The target is a DUF309 domain-containing protein from Alicyclobacillaceae.

Target sequence: MNLEGAFILPERVPSFSFIINIGELVKGVWKMNEVTKRFLRLFNDEQDFYECHEIFEEAWKRSQDPVEAQFYKALVQVATAQFKLKKGVLRGVRKLYEYAYPSLQSLPDKLQGVDLAKLRQDFQALVDGLPSEHYIGEDDYEKYGLRLLKIHKIT

Starting minibinder: QTNEDIAFALYIYLFLEPTAEELREKLKTKGPDLWAALGIAAADADDDDAFLRAVFSFIRENR

Backbone model:
């Protein structure tokens, strides 16, 4: 659709749009937005899983992008599972894994600078290693050889 | 967005073991847009049992 002739406007609108769309896809893999940066600090450094839930629930509510919304929704459930692990409610950890798994499986391996493939693997390993008890003591998970998850950035 | 999404979000929030007071506060302050159909009516109830029953009924009917 070039009214002026291709030479004066060599980039066709479809070609320019294609280039912009590729750039946006690459940015979605590597660029971490501010709410996700805050989530990672709360999750990894502060282990404040209640606040993790709160900020990503709000992000999920506001998101206009289906993949981004799924990302927030999945990680809300991961954070909630960590809350239950600290409380020693192992049946809650298993249940939240069951709910989160389809979302985690459907997401790309890498998104917003986060290694989601590693997170899926680590959450599966945590659940596979849970003792059979439904409940253990609050903050006793380390006595059972369990560790809180960490969310890894892509390299 | 949908009542199904709201019900699921409420259900996941209940895993954090909120008190009735915490749940009322959440509905009033952090979720007025998504929680309005249930939250306003349920949050104003004086009886915590009635309030919690309304929340659970909403979740059951919509998830």
């Amino acid at each position: 659709m070039n009214l002026e002739g291709a030479f004066i406007l060599p980039e066709r609108v479809p070609s320019f749009s294609f280039i912009i769309n590729i750039g946006e896809l690459v940015k979605g893999v590597w660029k971490m937005n501010e709410v996700t940066k805050r989530f990672l600090r709360l999750f990894n450094d502060e282990q404040d899983f209640y606040e993790c839930h709160e900020i990503f629930e709000e992000a999920w509510k506001r998101s206009q992008d289906p993949v981004e919304a799924q990302f927030y929704k999945a990680l809300v459930q991961v954070a909630t599972a960590q809350f239950k692990l600290k409380k020693g409610v192992l049946r809650g950890v298993r249940k939240l894994y069951e709910y989160a798994y389809p979302s985690l499986q459907s997401l790309p391996d890498k998104l917003q600078g986060v290694d989601l493939a590693k997170l899926r693997q680590d959450f599966q390993a945590l659940v596979d290693g849970l003792p059979s008890e439904h409940y253990i003591g609050e903050d006793d998970y380390e006595k059972y050889g369990l560790r809180l998850l960490k969310i890894h950035k892509i390299t | 967005q949908t009542n199904e999404d709201i019900a699921f979000a409420l259900y996941i929030y209940l895993f954090l073991e909120p008190t009735a007071e915490e749940l009322r506060e959440k509905l009033k302050t952090k979720g007025p847009d998504l929680w309005a159909a249930l939250g306003i009516a349920a949050a104003d109830a004086d009886d915590d049992d009635a309030f919690l029953r309304a929340v659970f009924s909403f979740i059951r009917e919509n998830r």

None of these binders was made or assayed, so all structures and binding outcomes are computed predictions.

## Variant 1: I12N

With I12N, predicted affinity fell from that of the starting design, which remained the parent. I12, on the binder's first helix, had rested against target Q77 and T80. Asparagine hydrogen-bonded to Q77 but gave up that packing, and binder L16 also lost touch with T80. The polar bond apparently could not replace the nonpolar contact.

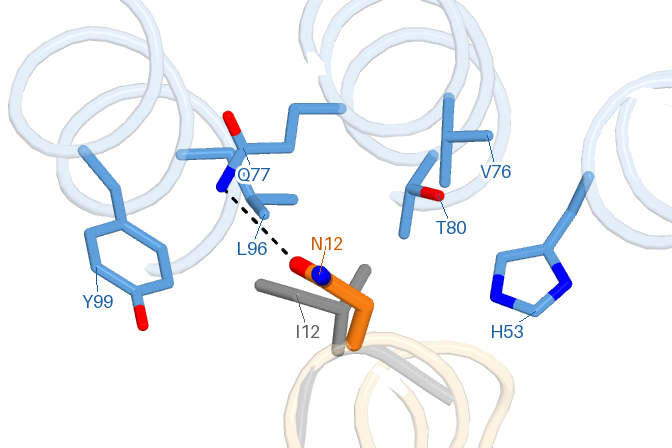
I12N beside target Q77 and T80, with the old side chain in gray, the new one in orange and target residues in blue. The close-ups each come from a single predicted structure, whose polar contacts are dashed; the text counts only contacts that most of the models share.

## Variant 2: F8V and Y13T

The F8V and Y13T pair scored below the parent. Binder F8 had spanned target W60, K73 and Q77, whereas valine reached only W60. Binder Y13 had lain against target Y50 and H53, hydrogen-bonding to Y50, while threonine bonded to target E57 instead. Losing either ring could account for the drop.

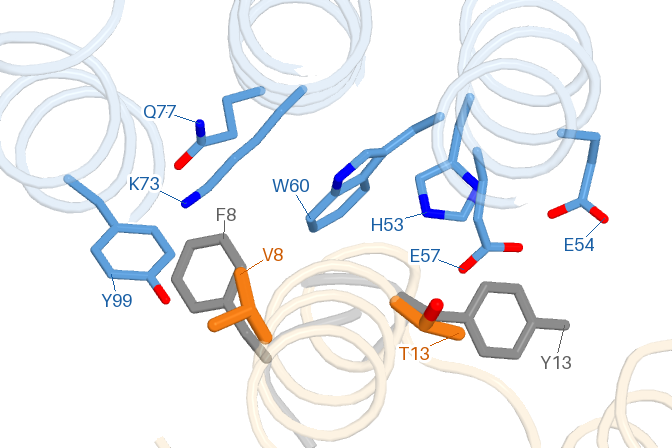
F8V and Y13T with target H53, E57, W60, K73 and Q77.

## Variant 3: I12V and E17N

Combining I12V with E17N gave a poorer predicted binder. Valine still met target Q77 and T80 and added Y99, but asparagine in the binder's loop lost E17's salt bridge to target K84. The hydrogen bond from binder Y11 to target Y99 also disappeared. The missing charge pair is a plausible cause, though neither change was tried alone.

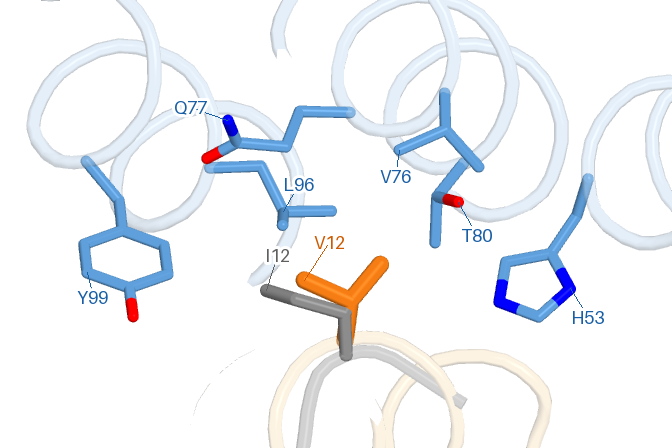
I12V among target Q77, T80 and Y99.

## Variant 4: F8Y

F8Y left predicted affinity about the same and was not kept. Tyrosine preserved the ring's contacts with target W60, K73 and Q77 and added a hydrogen bond to Q77. The shared ring seemed to do the useful work, with no net benefit from the hydroxyl.

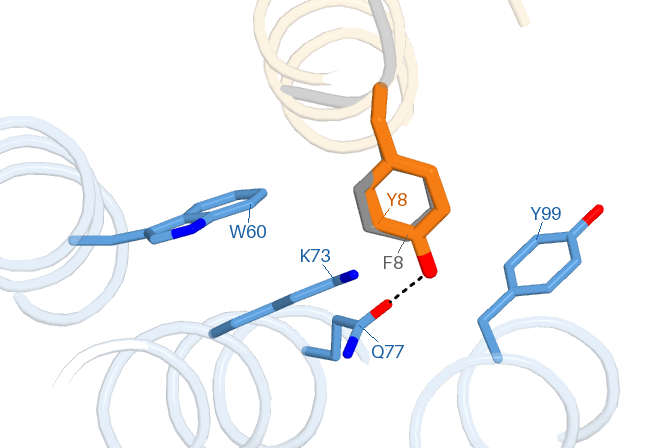
F8Y next to target W60, K73 and Q77.

## Variant 5: Y11Q

Predicted affinity rose with Y11Q, and this variant became the parent. Glutamine stayed against target Y99 without the hydrogen bond that tyrosine had made. Elsewhere, binder D5 gained a salt bridge to target K73, binder I12 traded target T80 for V76, and binder Y13 moved its hydrogen bond from target Y50 to E57. The benefit may have come from this resettling along the helix.

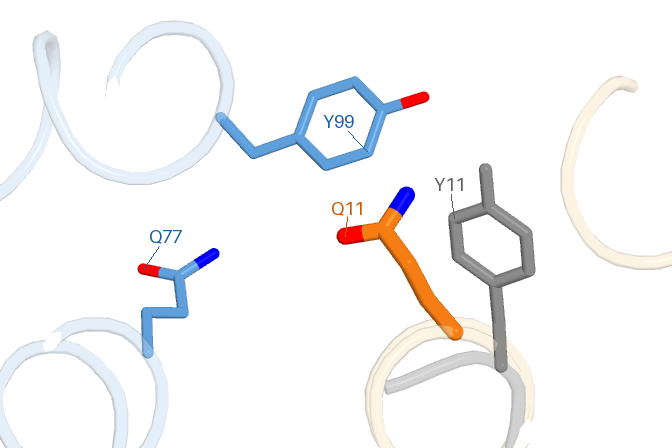
Y11Q near target Q77 and Y99.

## Variant 6: R63Q

R63Q scored level with the parent and was set aside. Neither arginine nor glutamine at the binder's C-terminus made a lasting contact with the target, consistent with the neutral result.

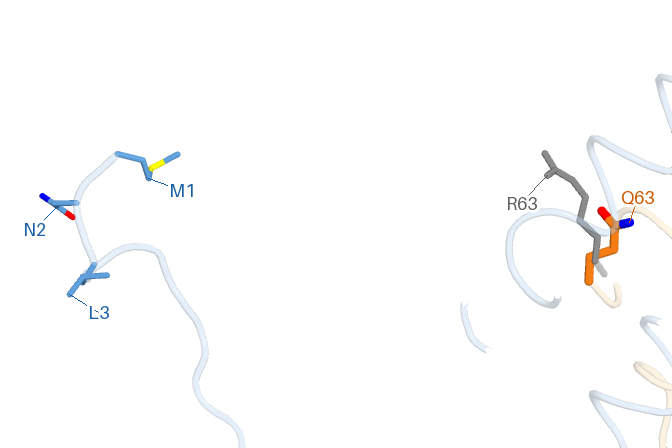
R63Q shown with target M1, N2 and L3.

## Variant 7: F8I and A9E

Predicted affinity decreased sharply with F8I and A9E. Isoleucine only grazed target W60 and K73, where the phenyl ring had been seated. Binder A9 had touched just target W60; glutamate also reached K61 and E57, bringing two negative charges together. Lost packing and repulsion probably both counted, and the bridge from binder D5 to target K73 broke as well.

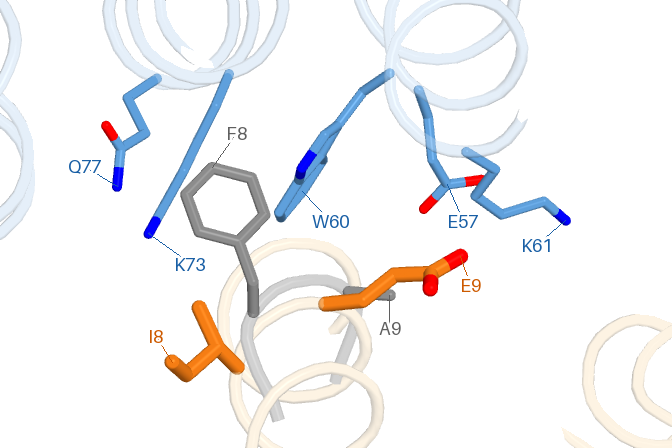
F8I and A9E facing target E57, W60, K61 and K73.

## Variant 8: A9R and L34V

A9R with L34V produced a better predicted binder, and both changes were carried forward. Arginine kept alanine's contact with target W60 and formed a salt bridge with E57, despite lying near the target's positive K61. Position 34, on the binder's third helix, had no stable target contact before or after. That points to arginine as the likelier contributor, although it was not isolated.

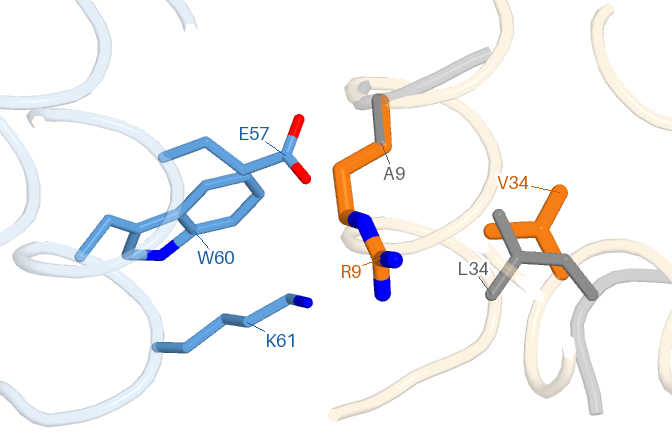
A9R and L34V, with target E57, W60 and K61.

## Variant 9: L16N and K26Y

The variant carrying L16N and K26Y scored far below the parent. Binder L16 had nestled among target Y50, H53, T80 and F83, while K26, on the binder's second helix, had hydrogen-bonded to target Y50 and paired with E54. The variant could not be placed reliably on the target, so its contacts are unknown. Removing a hydrophobic anchor and a charge pair together may have undone this end of the interface.

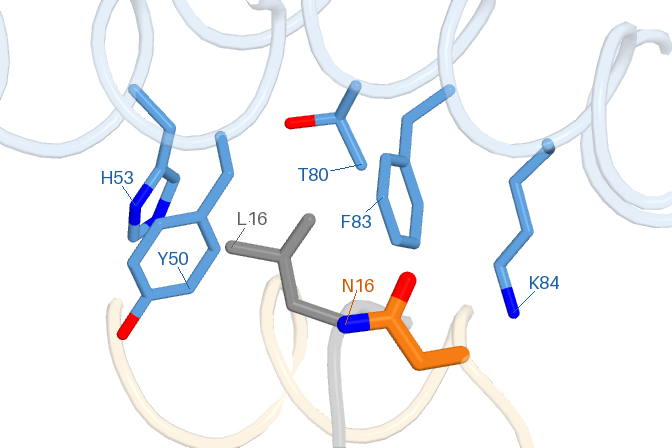
L16N amid target Y50, H53, T80 and F83.

## Variant 10: Y13V and R63I

Y13V and R63I together made a much poorer predicted binder. Binder Y13 had leaned on target E57 and hydrogen-bonded to it, but valine scarcely reached E57 or H53. Isoleucine at position 63 lost only a glancing contact with target Y99, so the shortened side chain at 13 is the stronger suspect.

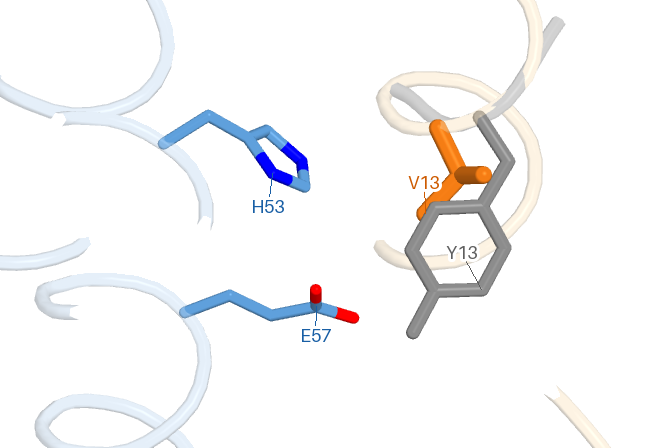
Y13V opposite target H53 and E57.

## Variant 11: R63Q

On the current parent, R63Q again made no appreciable difference to predicted affinity and was not retained. Arginine had merely brushed target Y99, and glutamine held no contact, suggesting that the terminus contributed little.

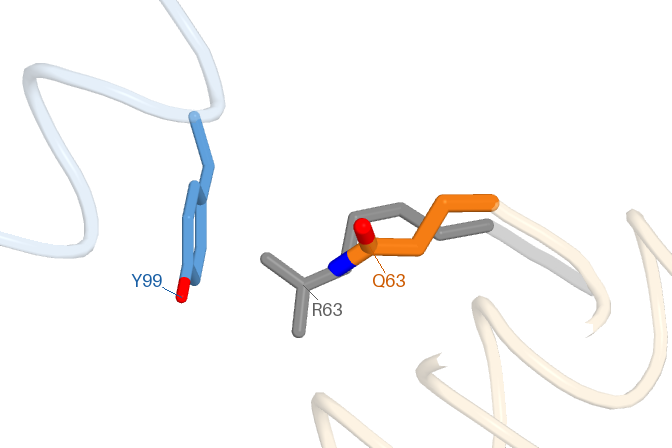
R63Q and target Y99.

## Variant 12: I12K and F15Q

Predicted affinity fell steeply with I12K and F15Q. Binder I12 had sat against target H53, V76 and Q77, and binder F15 had covered target T80, K84, G92, K95, L96 and Y99. No trustworthy binding arrangement emerged for the variant. Burying a lysine charge at 12 would likely be costly, but that cannot be separated from losing the ring at 15.

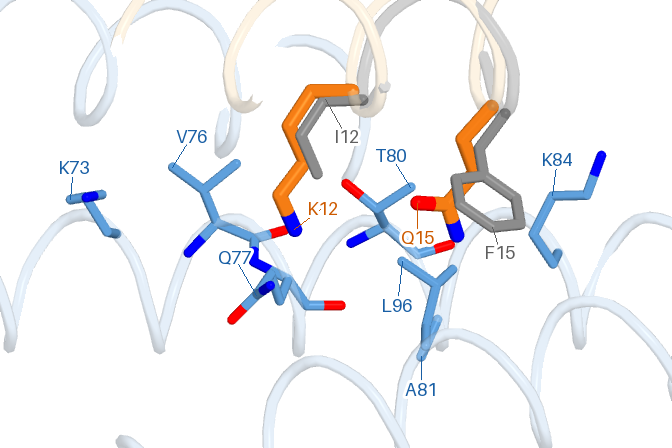
I12K and F15Q, with the variant laid onto the parent's pose, near target V76, Q77, T80, K84 and L96.

## Variant 13: K26Y

K26Y alone scored far below the parent. Tyrosine gave up lysine's hydrogen bond to target Y50 and salt bridge to E54, instead lying against E57 and hydrogen-bonding to it. Salt bridges from binder R9 to target E57 and from binder D5 to target K73 also vanished. A flexible cation appears to suit this acidic patch better than a bulky neutral ring, and K26Y may explain much of the loss in variant 9.

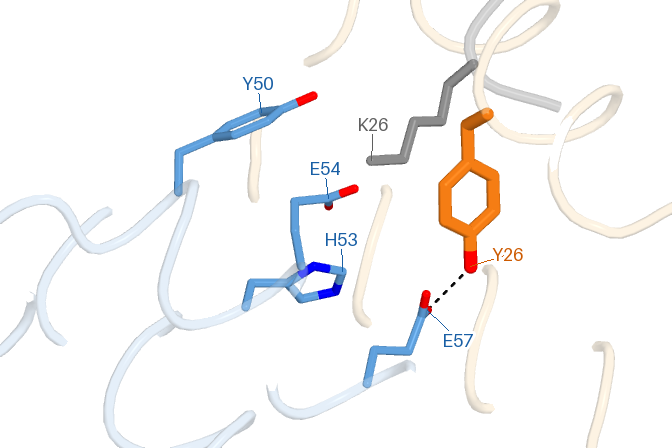
K26Y alongside target Y50, H53, E54 and E57.

## Variant 14: F15E and G31K

Predicted affinity increased with F15E and G31K, making this the new parent. Glutamate covered less of the target than phenylalanine, but kept contact with T80, K84 and L96, preserved the backbone hydrogen bond to K84, and formed salt bridges with K84 and K95. In a binder loop, where G31 had made no lasting contact, lysine paired with target E54 and E57. Each change complemented the local charge, so either or both could have helped.

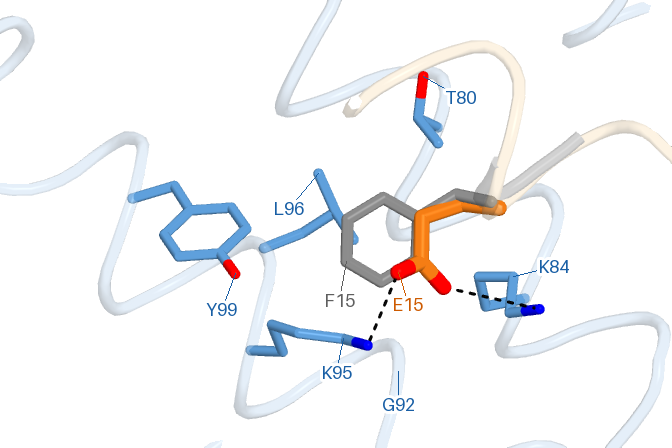
F15E with target T80, K84, K95 and L96.

## Variant 15: E15Y

E15Y scored on a par with the parent, so glutamate stayed. Tyrosine lost the salt bridges to target K84 and K95, kept the backbone hydrogen bond, and added packing against target G92 and Y99. Aromatic coverage and charge pairing seemed interchangeable here, which hints that K31 mattered to the preceding gain.

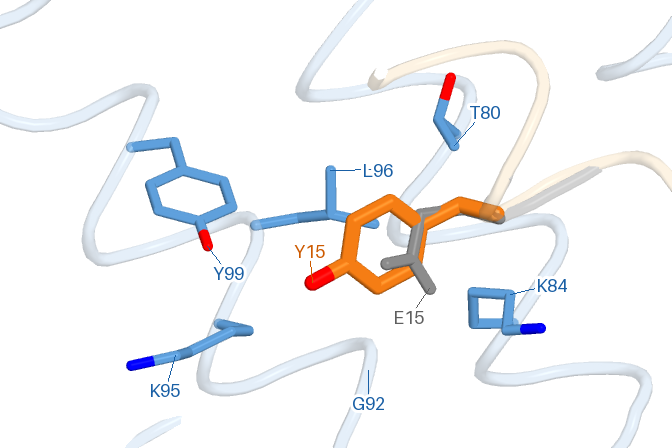
E15Y beside target K84, G92, K95 and Y99.

## Variant 16: D5G and K26A

Pairing D5G with K26A caused a large decrease in predicted affinity. Binder D5 had touched target W60, and binder K26 had hydrogen-bonded to target Y50 and H53; neither replacement engaged the target. Binder I12 also slipped off target V76 and Q77. The result fits a need for lysine at 26, though glycine may also have loosened the first helix.

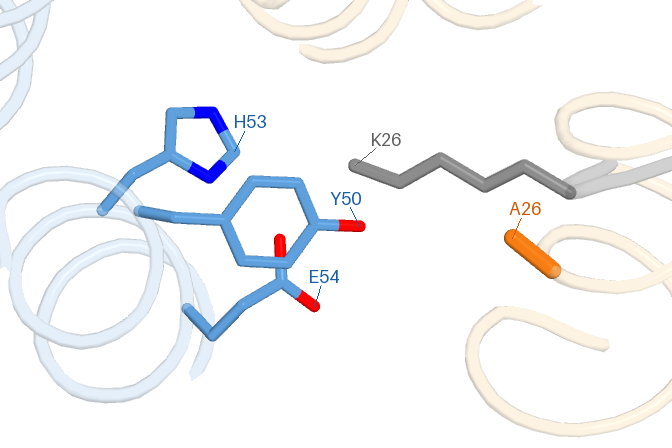
K26A across from target Y50, H53 and E54.

## Variant 17: Q1M and K26Y

With Q1M and K26Y, the design was a far poorer predicted binder. Methionine only skimmed target K61, against which glutamine had rested. Tyrosine lost lysine's hydrogen bonds to target Y50 and H53 and made just marginal contact with H53, E54 and E57. Given its effect alone in variant 13, K26Y was probably the main cause, even with binder K31 now present.

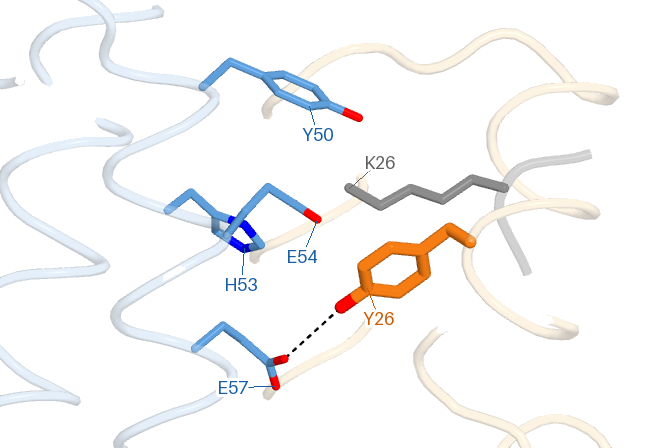
K26Y near target Y50, H53, E54 and E57.

## Variant 18: K28R and A42E

Predicted affinity held steady with K28R and A42E, and the parent was retained. Neither position 28, on the binder's second helix, nor position 42, in a loop, engaged the target before or after, which probably explains the lack of effect.

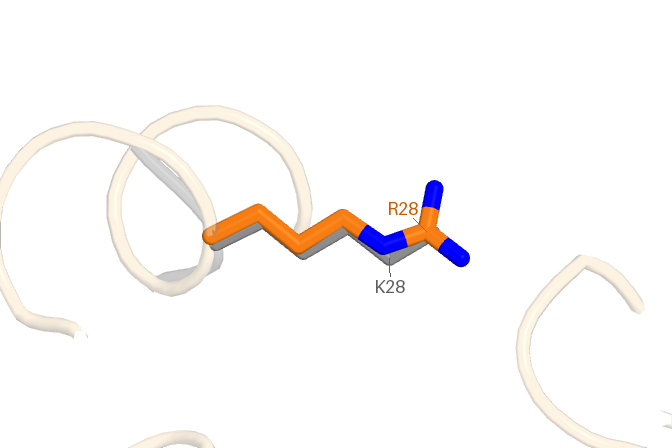
K28R, with no target residue close enough to be drawn.

## The best design

Variant 14 was the best overall. It carried A9R, Y11Q, F15E, G31K and L34V, and its predicted affinity was far above that of the starting design, with a confidently modelled interface.

Final sequence: QTNEDIAFRLQIYLELEPTAEELREKLKTKKPDVWAALGIAAADADDDDAFLRAVFSFIRENR

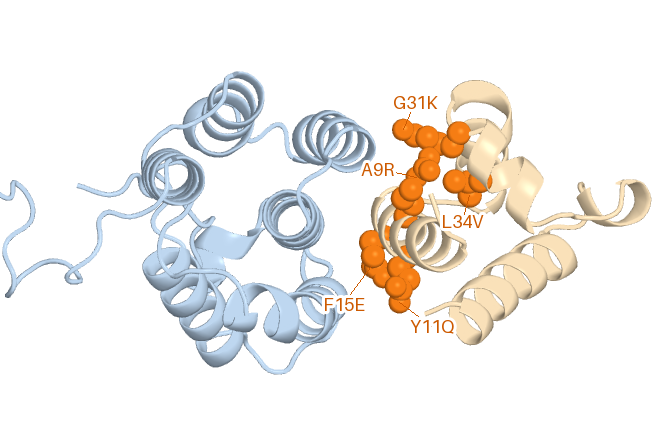
The whole final complex, with the target in pale blue, the binder in pale orange and side chains that differ from the start as orange spheres.

## What the predictions favored

The binder's first helix supplied most of the packing. The predictions favored an aromatic ring at 8 against target W60, K73 and Q77, isoleucine at 12 against target H53, V76 and Q77, and tyrosine at 13 reaching target H53 and E57. Leucine at 16 filled the site between target Y50, H53, T80 and F83, though it was never changed alone. Glutamine was preferred to tyrosine at 11.

Around that core, the predictions favored positive side chains facing the target helix that bears E54 and E57. Lysine at 26, bonding to target Y50 and H53, had the firmest support, while arginine at 9 and lysine at 31 each arrived with a second change. Position 15, beside target K84 and K95, accepted glutamate or an aromatic ring. Binder positions 28, 42 and 63 appeared tolerant of polar substitutions.

The predictions argued most clearly against tyrosine at 26 and a polar side chain at 12. On the less direct evidence of paired changes, they also argued against an acid at 9, a polar residue at 16, alanine at 26, and smaller branched side chains in place of the rings at 8 and 13.